Side-chain swaps in an antibody Fv against an Aha1-like C-terminal domain

The binder covered a surface made of short helices near the N-terminus of the target, together with the last helix and the loop that follows it. This surface mixes charged and polar side chains with hydrophobic ones. The target was an Activator of Hsp90 ATPase homologue 1/2-like C-terminal domain-containing protein, possibly a single domain of it. All structures and outcomes here were predicted, with no measured affinities behind them.

Target sequence: MGHNIYFDLYINASKQQVFDAFCLPEHLNSWWTLKSSGQPELGATYNLNFTDTYNWFAKVSDIKPNEHFYLKMVNSDNDWMSTTFGITLEEDNNRTLVKFSHINWLENNHHYRFSAFCWSQLLQGLKNYIEKDIIIPFEKRN

Starting Fv: VH: EVQLVESGGGLVQPGGSLRLSCAASGFDLIYGRIHWVRKAPGKGLEWVARILEYNGFTRYADSVKGRFTISADTSKNTAYLQMNSLRAEDTAVYYCSRYRIEDDIARDYWGQGTLVTVSS VL: DIQMTQSPSSLSASVGDRVTITCRASQDVGIQLAWYQEKPGKAPKLLIYSADTLVSGVPSRFSGSRSGTDFTLTISSLQPEDFATYYCQQRNLYSWTFGQGTKVEIK

Backbone model:
Amino acid sequence: MGHNIYFDLYINASKQQVFDAFCLPEHLNSWWTLKSSGQPELGATYNLNFTDTYNWFAKVSDIKPNEHFYLKMVNSDNDWMSTTFGITLEEDNNRTLVKFSHINWLENNHHYRFSAFCWSQLLQGLKNYIEKDIIIPFEKRN
Amino acid sequence: EVQLVESGGGLVQPGGSLRLSCAASGFDLIYGRIHWVRKAPGKGLEWVARILEYNGFTRYADSVKGRFTISADTSKNTAYLQMNSLRAEDTAVYYCSRYRIEDDIARDYWGQGTLVTVSS
Amino acid sequence: DIQMTQSPSSLSASVGDRVTITCRASQDVGIQLAWYQEKPGKAPKLLIYSADTLVSGVPSRFSGSRSGTDFTLTISSLQPEDFATYYCQQRNLYSWTFGQGTKVEIK
């Protein structure tokens, strides 16, 4: 049985804003990555860039604009290679419920547990970025 | 201390061009957003444009899209607003502004403004 | 661009009055709304951000609230220094838009 990471969070913004902030490179580079590229279209390839020499590649495996967006890893650290991550969005009482998942980890190892902790911090950063326009420079992100 | 100083305003004919500057000090422009906001005589505040220098992305108000270009030079810590195809309704005091939340403290900075007059 | 419909356009009030200014957004802006105070010859001053969060140093007589796309600035007991024009401003990821402004005059 594979191992999965799940987080639910509320963001006080429209589904469109949350969707765009999660998947458009302009926004990805404001809360997570350094110089990522990609298009939010089924089968399109994302370069998730973290340094000049550290890049991960993923394909859009499932997308419905403003509703859900998922990336399946194609080239990454070994532990991520089997995995898919993304969001499903639901409107909930003047806010967006973000259902984050990062699924199909082969092992519940240190990297899996560390990634879960990092996701919790990154998703808080996403919320702060959308709601409050807070941008932490890449070199100062945890 | 954070300061923003606008310059480059003046009198210009309709259809003309003008370039405004916003010199920043007390912070590194690469880590912030700069906005241009204008106030026309007898009218309210109107947002014009922004640049997120960190990744170079820009946004514009519909009223100026295609005519105005916001840019920045991080080596001079200065943002610019290039205004082309100017119209009488572009007459205003133009402010640059920076908003930032640090450690849950909102910091909102504005320049003194520079007057642009578009008239024959 | 999102339209911010602010009302009233002007009002006159006495010191000590409760003043209420409203803004309606043409679309959902979440809590991404600010209130500014503008006085003649001065740059605008931020009073409230994130719809209801008071900026440090701003008097507690100012407060903000949200109901859906409707936003309210309240001055609980108007003071002479509160003569100014007030603006709401939405701050979504795509654009920033000011309301038309409300001029508050002290009788």

Binder residues carry the prefix H: for the heavy chain or L: for the light chain, and target residues carry none. Numbering is sequential along each chain. Each round was built on the current lead and compared with it.

Round 1. The swap H:R33->L replaced a CDR-H1 arginine that lay against D133 and formed a salt bridge with it. The modelled interaction got stronger, and the variant became the current lead. Leucine still packed against D133, while H:F57 gained contact with H27 and H:R59 lost its salt bridge to E26. These contacts did not readily explain the gain, though a compact side chain may be cheaper to bury here than a long, charged one.

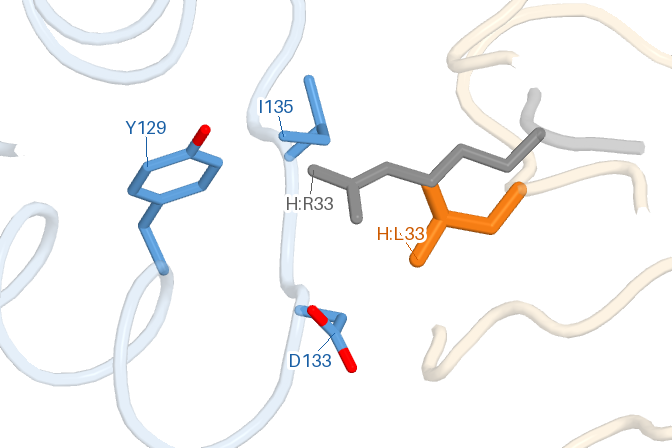
H:R33->L beside Y129, D133 and I135, with the old side chain in gray, the new one in orange and target residues in blue. Each close-up shows one of several predicted models, with close polar atoms joined by dashes; some don't hold up in repeat predictions, and the text doesn't count them.

Round 2. H:Y99->I changed a CDR-H3 tyrosine that only grazed K132 and D133. The variant came out behind in the prediction and was dropped. Isoleucine made no lasting contact with the target, although H:Y54 gained packing against P137 and F138. The tyrosine may have helped to shape its loop, since it offered little direct contact to lose.

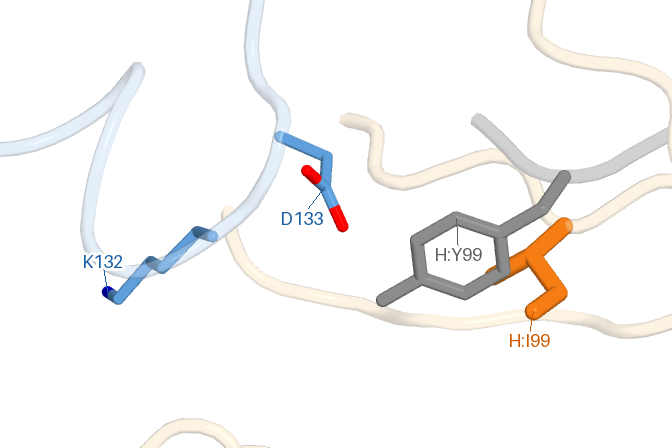
H:Y99->I near K132 and D133.

Round 3. L:L93->S altered a CDR-L3 leucine that nestled against Q17, H27 and Y129, with its backbone hydrogen-bonded to Q17. The modelled interface deteriorated sharply, and no reliable binding pose emerged. A small, polar serine probably could not fill the space that leucine had occupied.

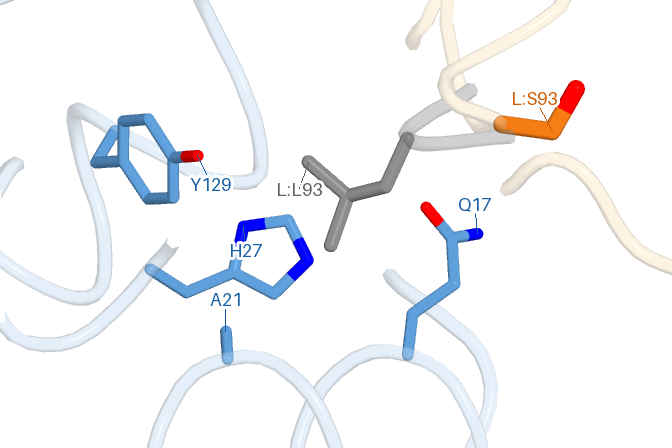
L:L93->S overlaid on the earlier design's pose, with Q17, A21, H27 and Y129.

Round 4. Next door, L:Y94->N replaced a tyrosine that packed against Q16, Q17 and D20 and hydrogen-bonded to D20 and the Q16 backbone. This swap was computed to be favorable and joined H:R33->L in the current lead. Asparagine hydrogen-bonded to D20 and H27, and the pose shifted. Among other changes, H:R50 gained a salt bridge to E26, H:Y54 packed against P137 and H:N55 against N29, while L:I31 lost its backbone hydrogen bond to N12. The shorter polar side chain may have let the whole Fv settle differently, so the benefit need not have been local.

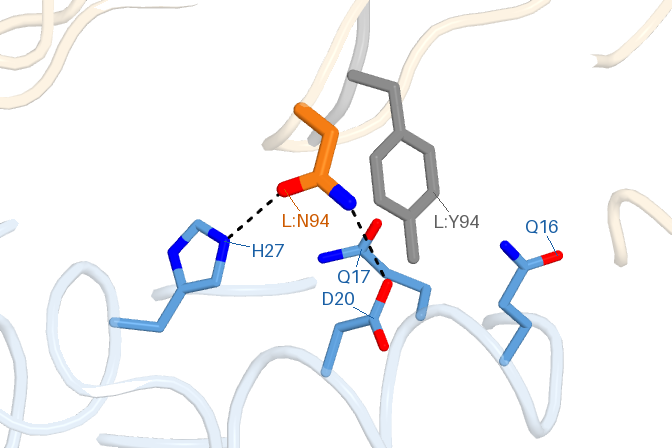
L:Y94->N among Q16, Q17, D20 and H27.

Round 5. L:L93->A revisited the leucine, which now touched Q17, H27, Y129 and I130. The variant fell far behind in the prediction and could not be placed on the target with confidence. Alanine is nonpolar but small, so together with serine it suggested that this site needed enough side-chain volume.

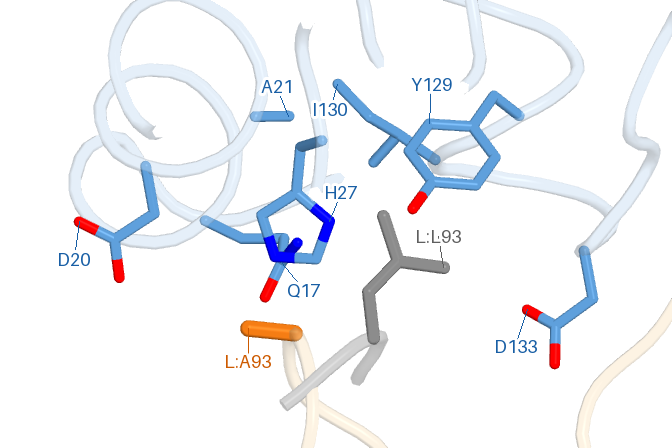
L:L93->A superimposed on the earlier design's pose, with Q17, H27, Y129 and I130.

Round 6. H:Y31->T + H:L52->G changed a CDR-H1 tyrosine resting on P137 and a CDR-H2 leucine that brushed E26, H27, S30, Y129 and I135. The modelled interaction got much weaker. H:T31 made a backbone-to-backbone hydrogen bond with I135, but H:G52 had no stable contact, and packing was lost between H:L33 and D133 and between H:N55 and N29. Removing hydrophobic bulk was a plausible cause, although the effects of the swaps could not be separated.

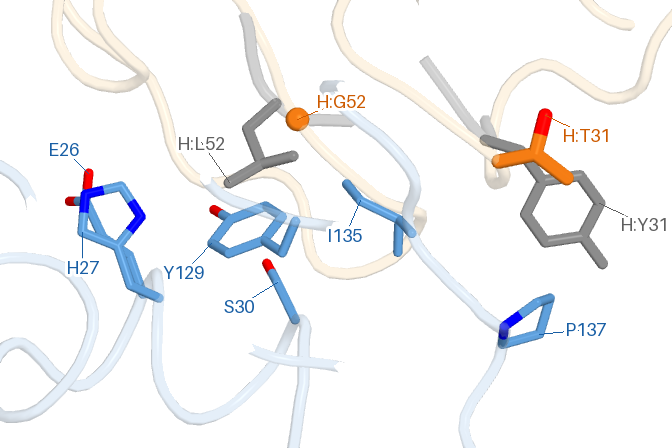
H:Y31->T + H:L52->G with E26, H27, S30, Y129, I135 and P137.

Round 7. H:R50->Y replaced a CDR-H2 arginine that formed a salt bridge with E26. The swap was computed to be strongly unfavorable, leaving no trustworthy pose. Tyrosine cannot balance the glutamate's charge, and its rigid ring may also have fitted poorly.

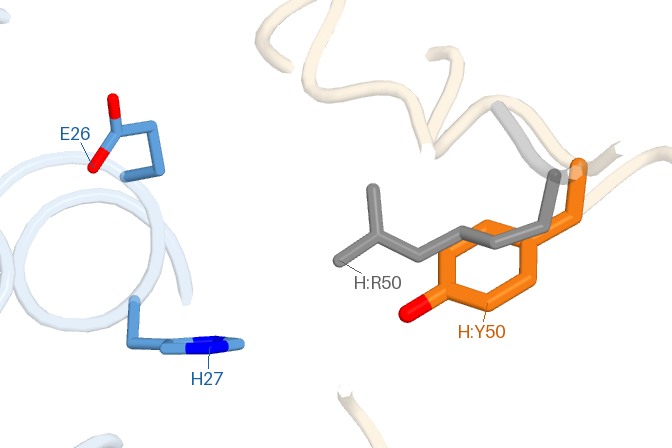
H:R50->Y beside E26 and H27.

Round 8. H:F57->N + H:R59->L altered neighboring CDR-H2 residues: the phenylalanine packed against E26, and the arginine, in the current lead, again formed a salt bridge with it. The modelled interface deteriorated greatly, and the pose became uncertain. The pair removed both an aromatic surface and a positive charge from around E26, and either loss could have mattered.

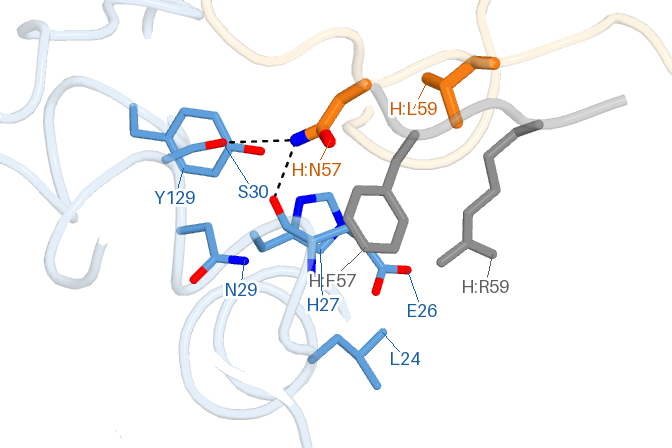
H:F57->N + H:R59->L near L24, E26, H27 and N29.

Round 9. H:R59->V changed the same arginine partner of E26 on its own. This design came out far behind in the prediction. Valine made no steady contact, and the H:N55 packing on N29 and the L:N94 hydrogen bond to D20 both disappeared. A short, neutral side chain could not pair with E26, and the distant losses hinted that the arginine helped to position the Fv.

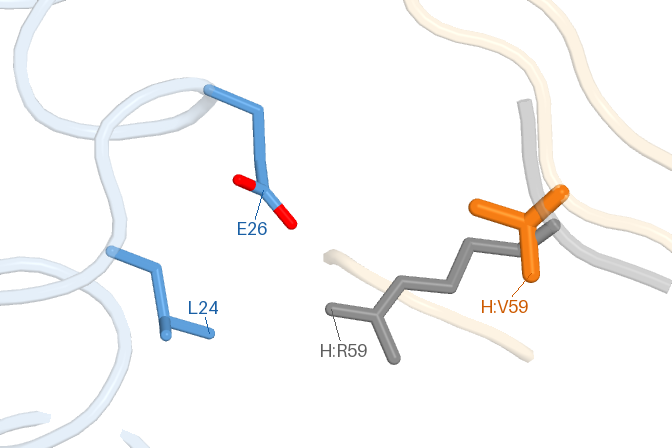
H:R59->V near L24 and E26.

Round 10. L:Q32->R replaced a CDR-L1 glutamine that lay against A13. The modelled interaction stayed about as strong, and the current lead was kept. Arginine formed a salt bridge with D133 and a hydrogen bond to the E131 backbone, and nearby light-chain residues gained contacts with S14, Q17 and target N94. However, H:L33 lost its packing on D133, L:N92 on Q17 and L:L93 on H27. The gains and losses may have cancelled.

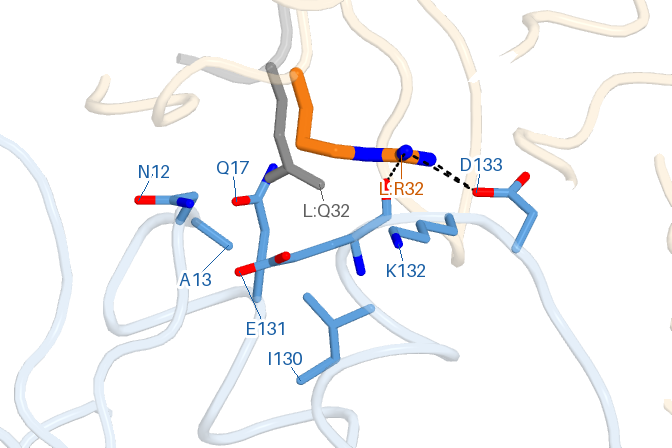
L:Q32->R with A13, Q17, E131 and D133.

Round 11. H:R100->S + L:L93->Y changed a CDR-H3 arginine lying against I134 and the leucine that contacted Q17, H27, Y129 and I130. The pair was computed to be highly unfavorable, and no dependable pose was found. Tyrosine may have been too large for the leucine's site, but the simultaneous loss of the arginine left the cause open.

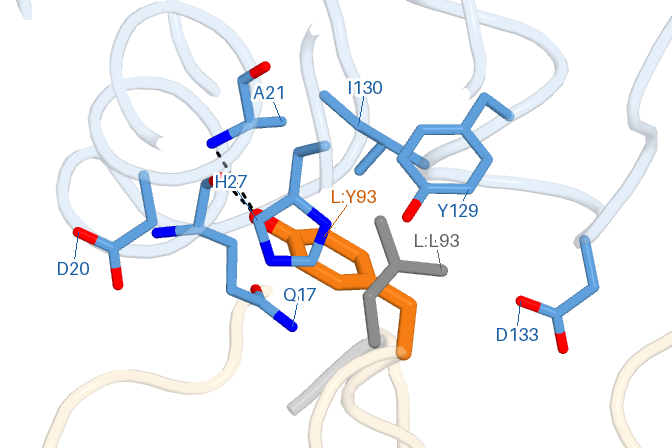
L:L93->Y among Q17, H27, Y129 and I130.

Round 12. H:Y31->L replaced the tyrosine that rested on P137. The variant came out level in the prediction and was not carried forward. Leucine packed against the same proline, suggesting that a sizeable nonpolar surface sufficed and that the aromatic ring was optional.

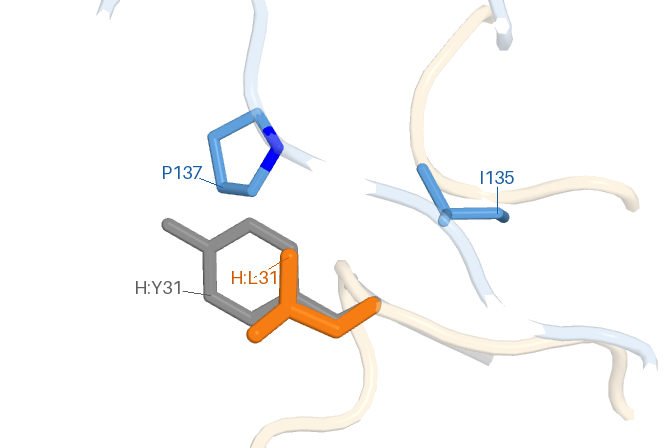
H:Y31->L beside I135 and P137.

Round 13. L:Q32->K returned to the glutamine next to A13. The modelled interface neither improved nor deteriorated appreciably, so glutamine stayed. Lysine formed a salt bridge with D133, packed against Q17 and hydrogen-bonded to the I130 backbone. A few contacts appeared elsewhere, while L:N92 lost its packing on Q17. As with arginine, the new ion pair brought no net gain, perhaps because burying the charges cost as much as pairing them returned.

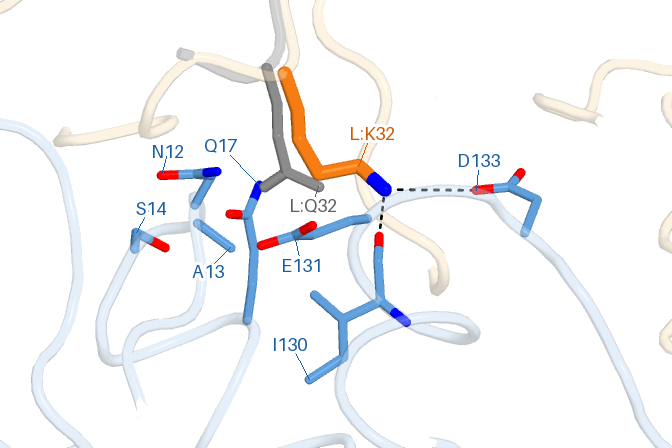
L:Q32->K with A13, Q17, I130 and D133.

Round 14. H:R59->K exchanged the arginine paired with E26 for another basic residue. The modelled interaction got much weaker. Lysine kept the salt bridge, yet the contacts of H:N55 with N29 and of L:N94 with D20 were lost, just as with valine. Charge alone was apparently insufficient, and the reach and hydrogen-bonding geometry of arginine's flat guanidinium group probably mattered too.

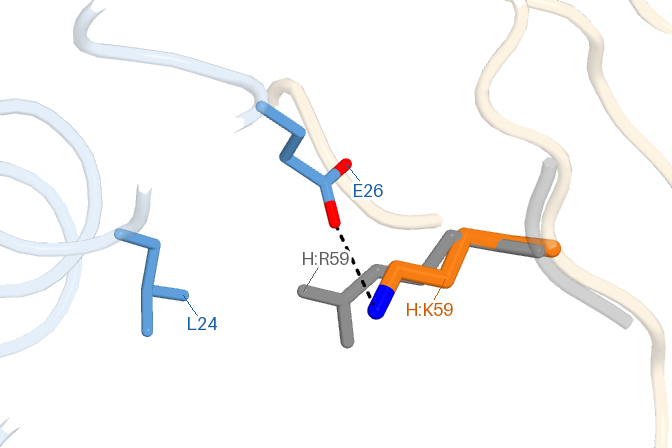
H:R59->K beside L24 and E26.

Round 15. H:R59->N + H:D104->G replaced that arginine along with a CDR-H3 aspartate that formed a salt bridge with K132. The prediction put this variant far behind the current lead. Neither new residue held a contact with the target. Packing on I135, N29 and A13 was lost, although the light chain gained contacts with S14 and target N94. Given the earlier single swaps, losing H:R59 could have been enough, so the value of H:D104 remained unknown.

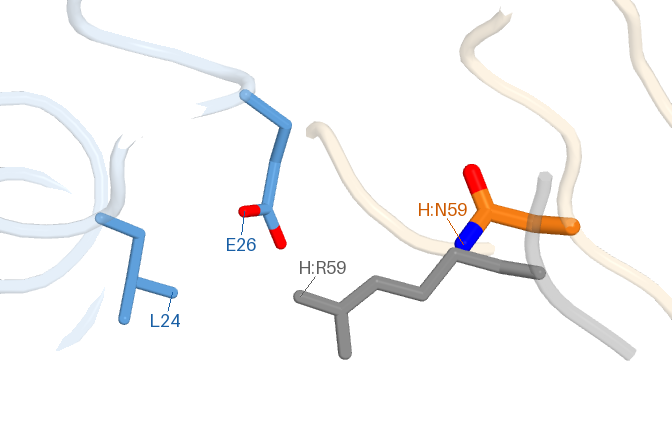
H:R59->N near L24 and E26.

Round 16. H:R100->W + L:G30->S changed the arginine against I134 and a CDR-L1 glycine that only skimmed A13 and S14. The modelled interface improved, and both swaps entered the current lead. Tryptophan packed against D133, while serine touched A13 and hydrogen-bonded to the backbones of A13 and target N94. H:L52 gained packing on E26, and H:N55 lost its contact with N29. The broad ring and the small hydroxyl-bearing side chain could each have improved the fit, but neither was tested alone.

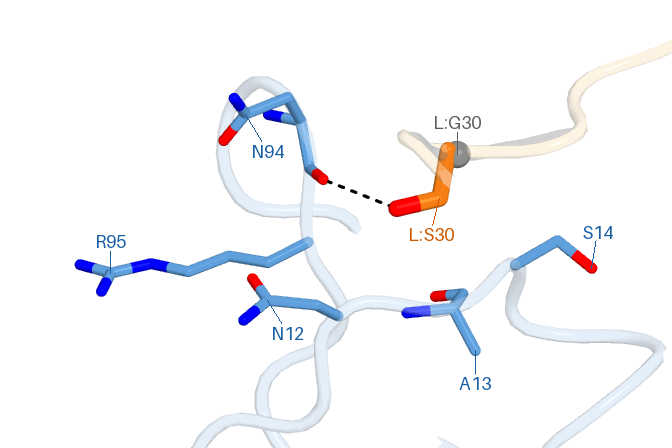
L:G30->S with N12, A13, S14 and target N94.

Round 17. L:Q27->D replaced a CDR-L1 glutamine that hydrogen-bonded to Q16. The swap was computed to be roughly neutral and was not kept. Aspartate made no persistent contact, which suggested that this hydrogen bond at the rim contributed little.

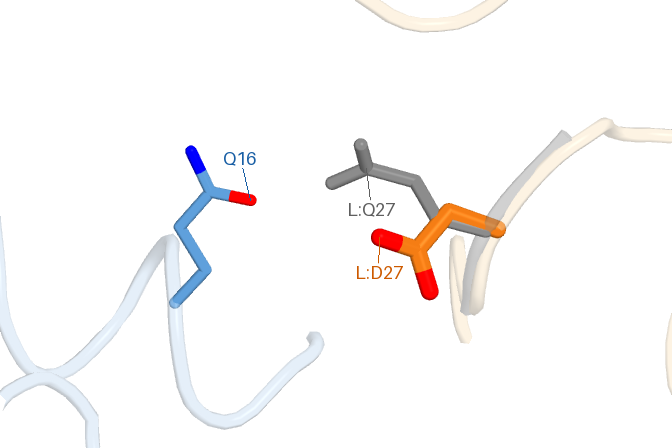
L:Q27->D near Q16.

The best design overall came from round 16 and carried H:R33->L + H:R100->W + L:G30->S + L:Y94->N. It came out far ahead of the starting Fv in the prediction, with a confidently modelled interface.

Final Fv: VH: EVQLVESGGGLVQPGGSLRLSCAASGFDLIYGLIHWVRKAPGKGLEWVARILEYNGFTRYADSVKGRFTISADTSKNTAYLQMNSLRAEDTAVYYCSRYWIEDDIARDYWGQGTLVTVSS VL: DIQMTQSPSSLSASVGDRVTITCRASQDVSIQLAWYQEKPGKAPKLLIYSADTLVSGVPSRFSGSRSGTDFTLTISSLQPEDFATYYCQQRNLNSWTFGQGTKVEIK

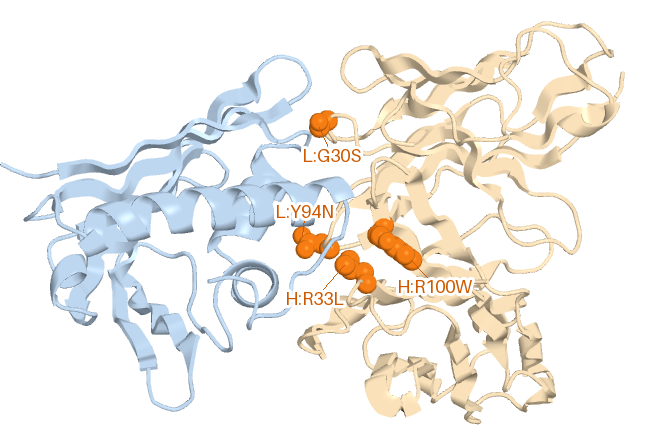
The whole final complex, with the target in pale blue, the binder in pale orange and side chains that differ from the start as orange spheres.

The predictions favored a binder anchored at E26 and at the patch formed by H27, Y129 and I130. E26 was best served by arginine at both H:50 and H:59, with H:L52 and H:F57 packed alongside, and even lysine was a poor substitute at H:59. The patch favored a mid-sized hydrophobic residue, leucine, at L:93. Beside it, a short polar asparagine at L:94 suited D20 and H27 better than tyrosine did.

Around D133, the models favored packing and did not reward salt bridges. Leucine beat arginine at H:33, and a positive charge at L:32 added nothing. Tryptophan at H:100 and serine at L:30 were supported only as a pair. P137 accepted either tyrosine or leucine at H:31, and the hydrogen bond from L:27 to Q16 appeared dispensable. The predictions argued against shrinking L:L93, replacing either arginine at E26, trimming H:Y31 and H:L52 together, or trading H:Y99 for isoleucine, slight as its contacts looked.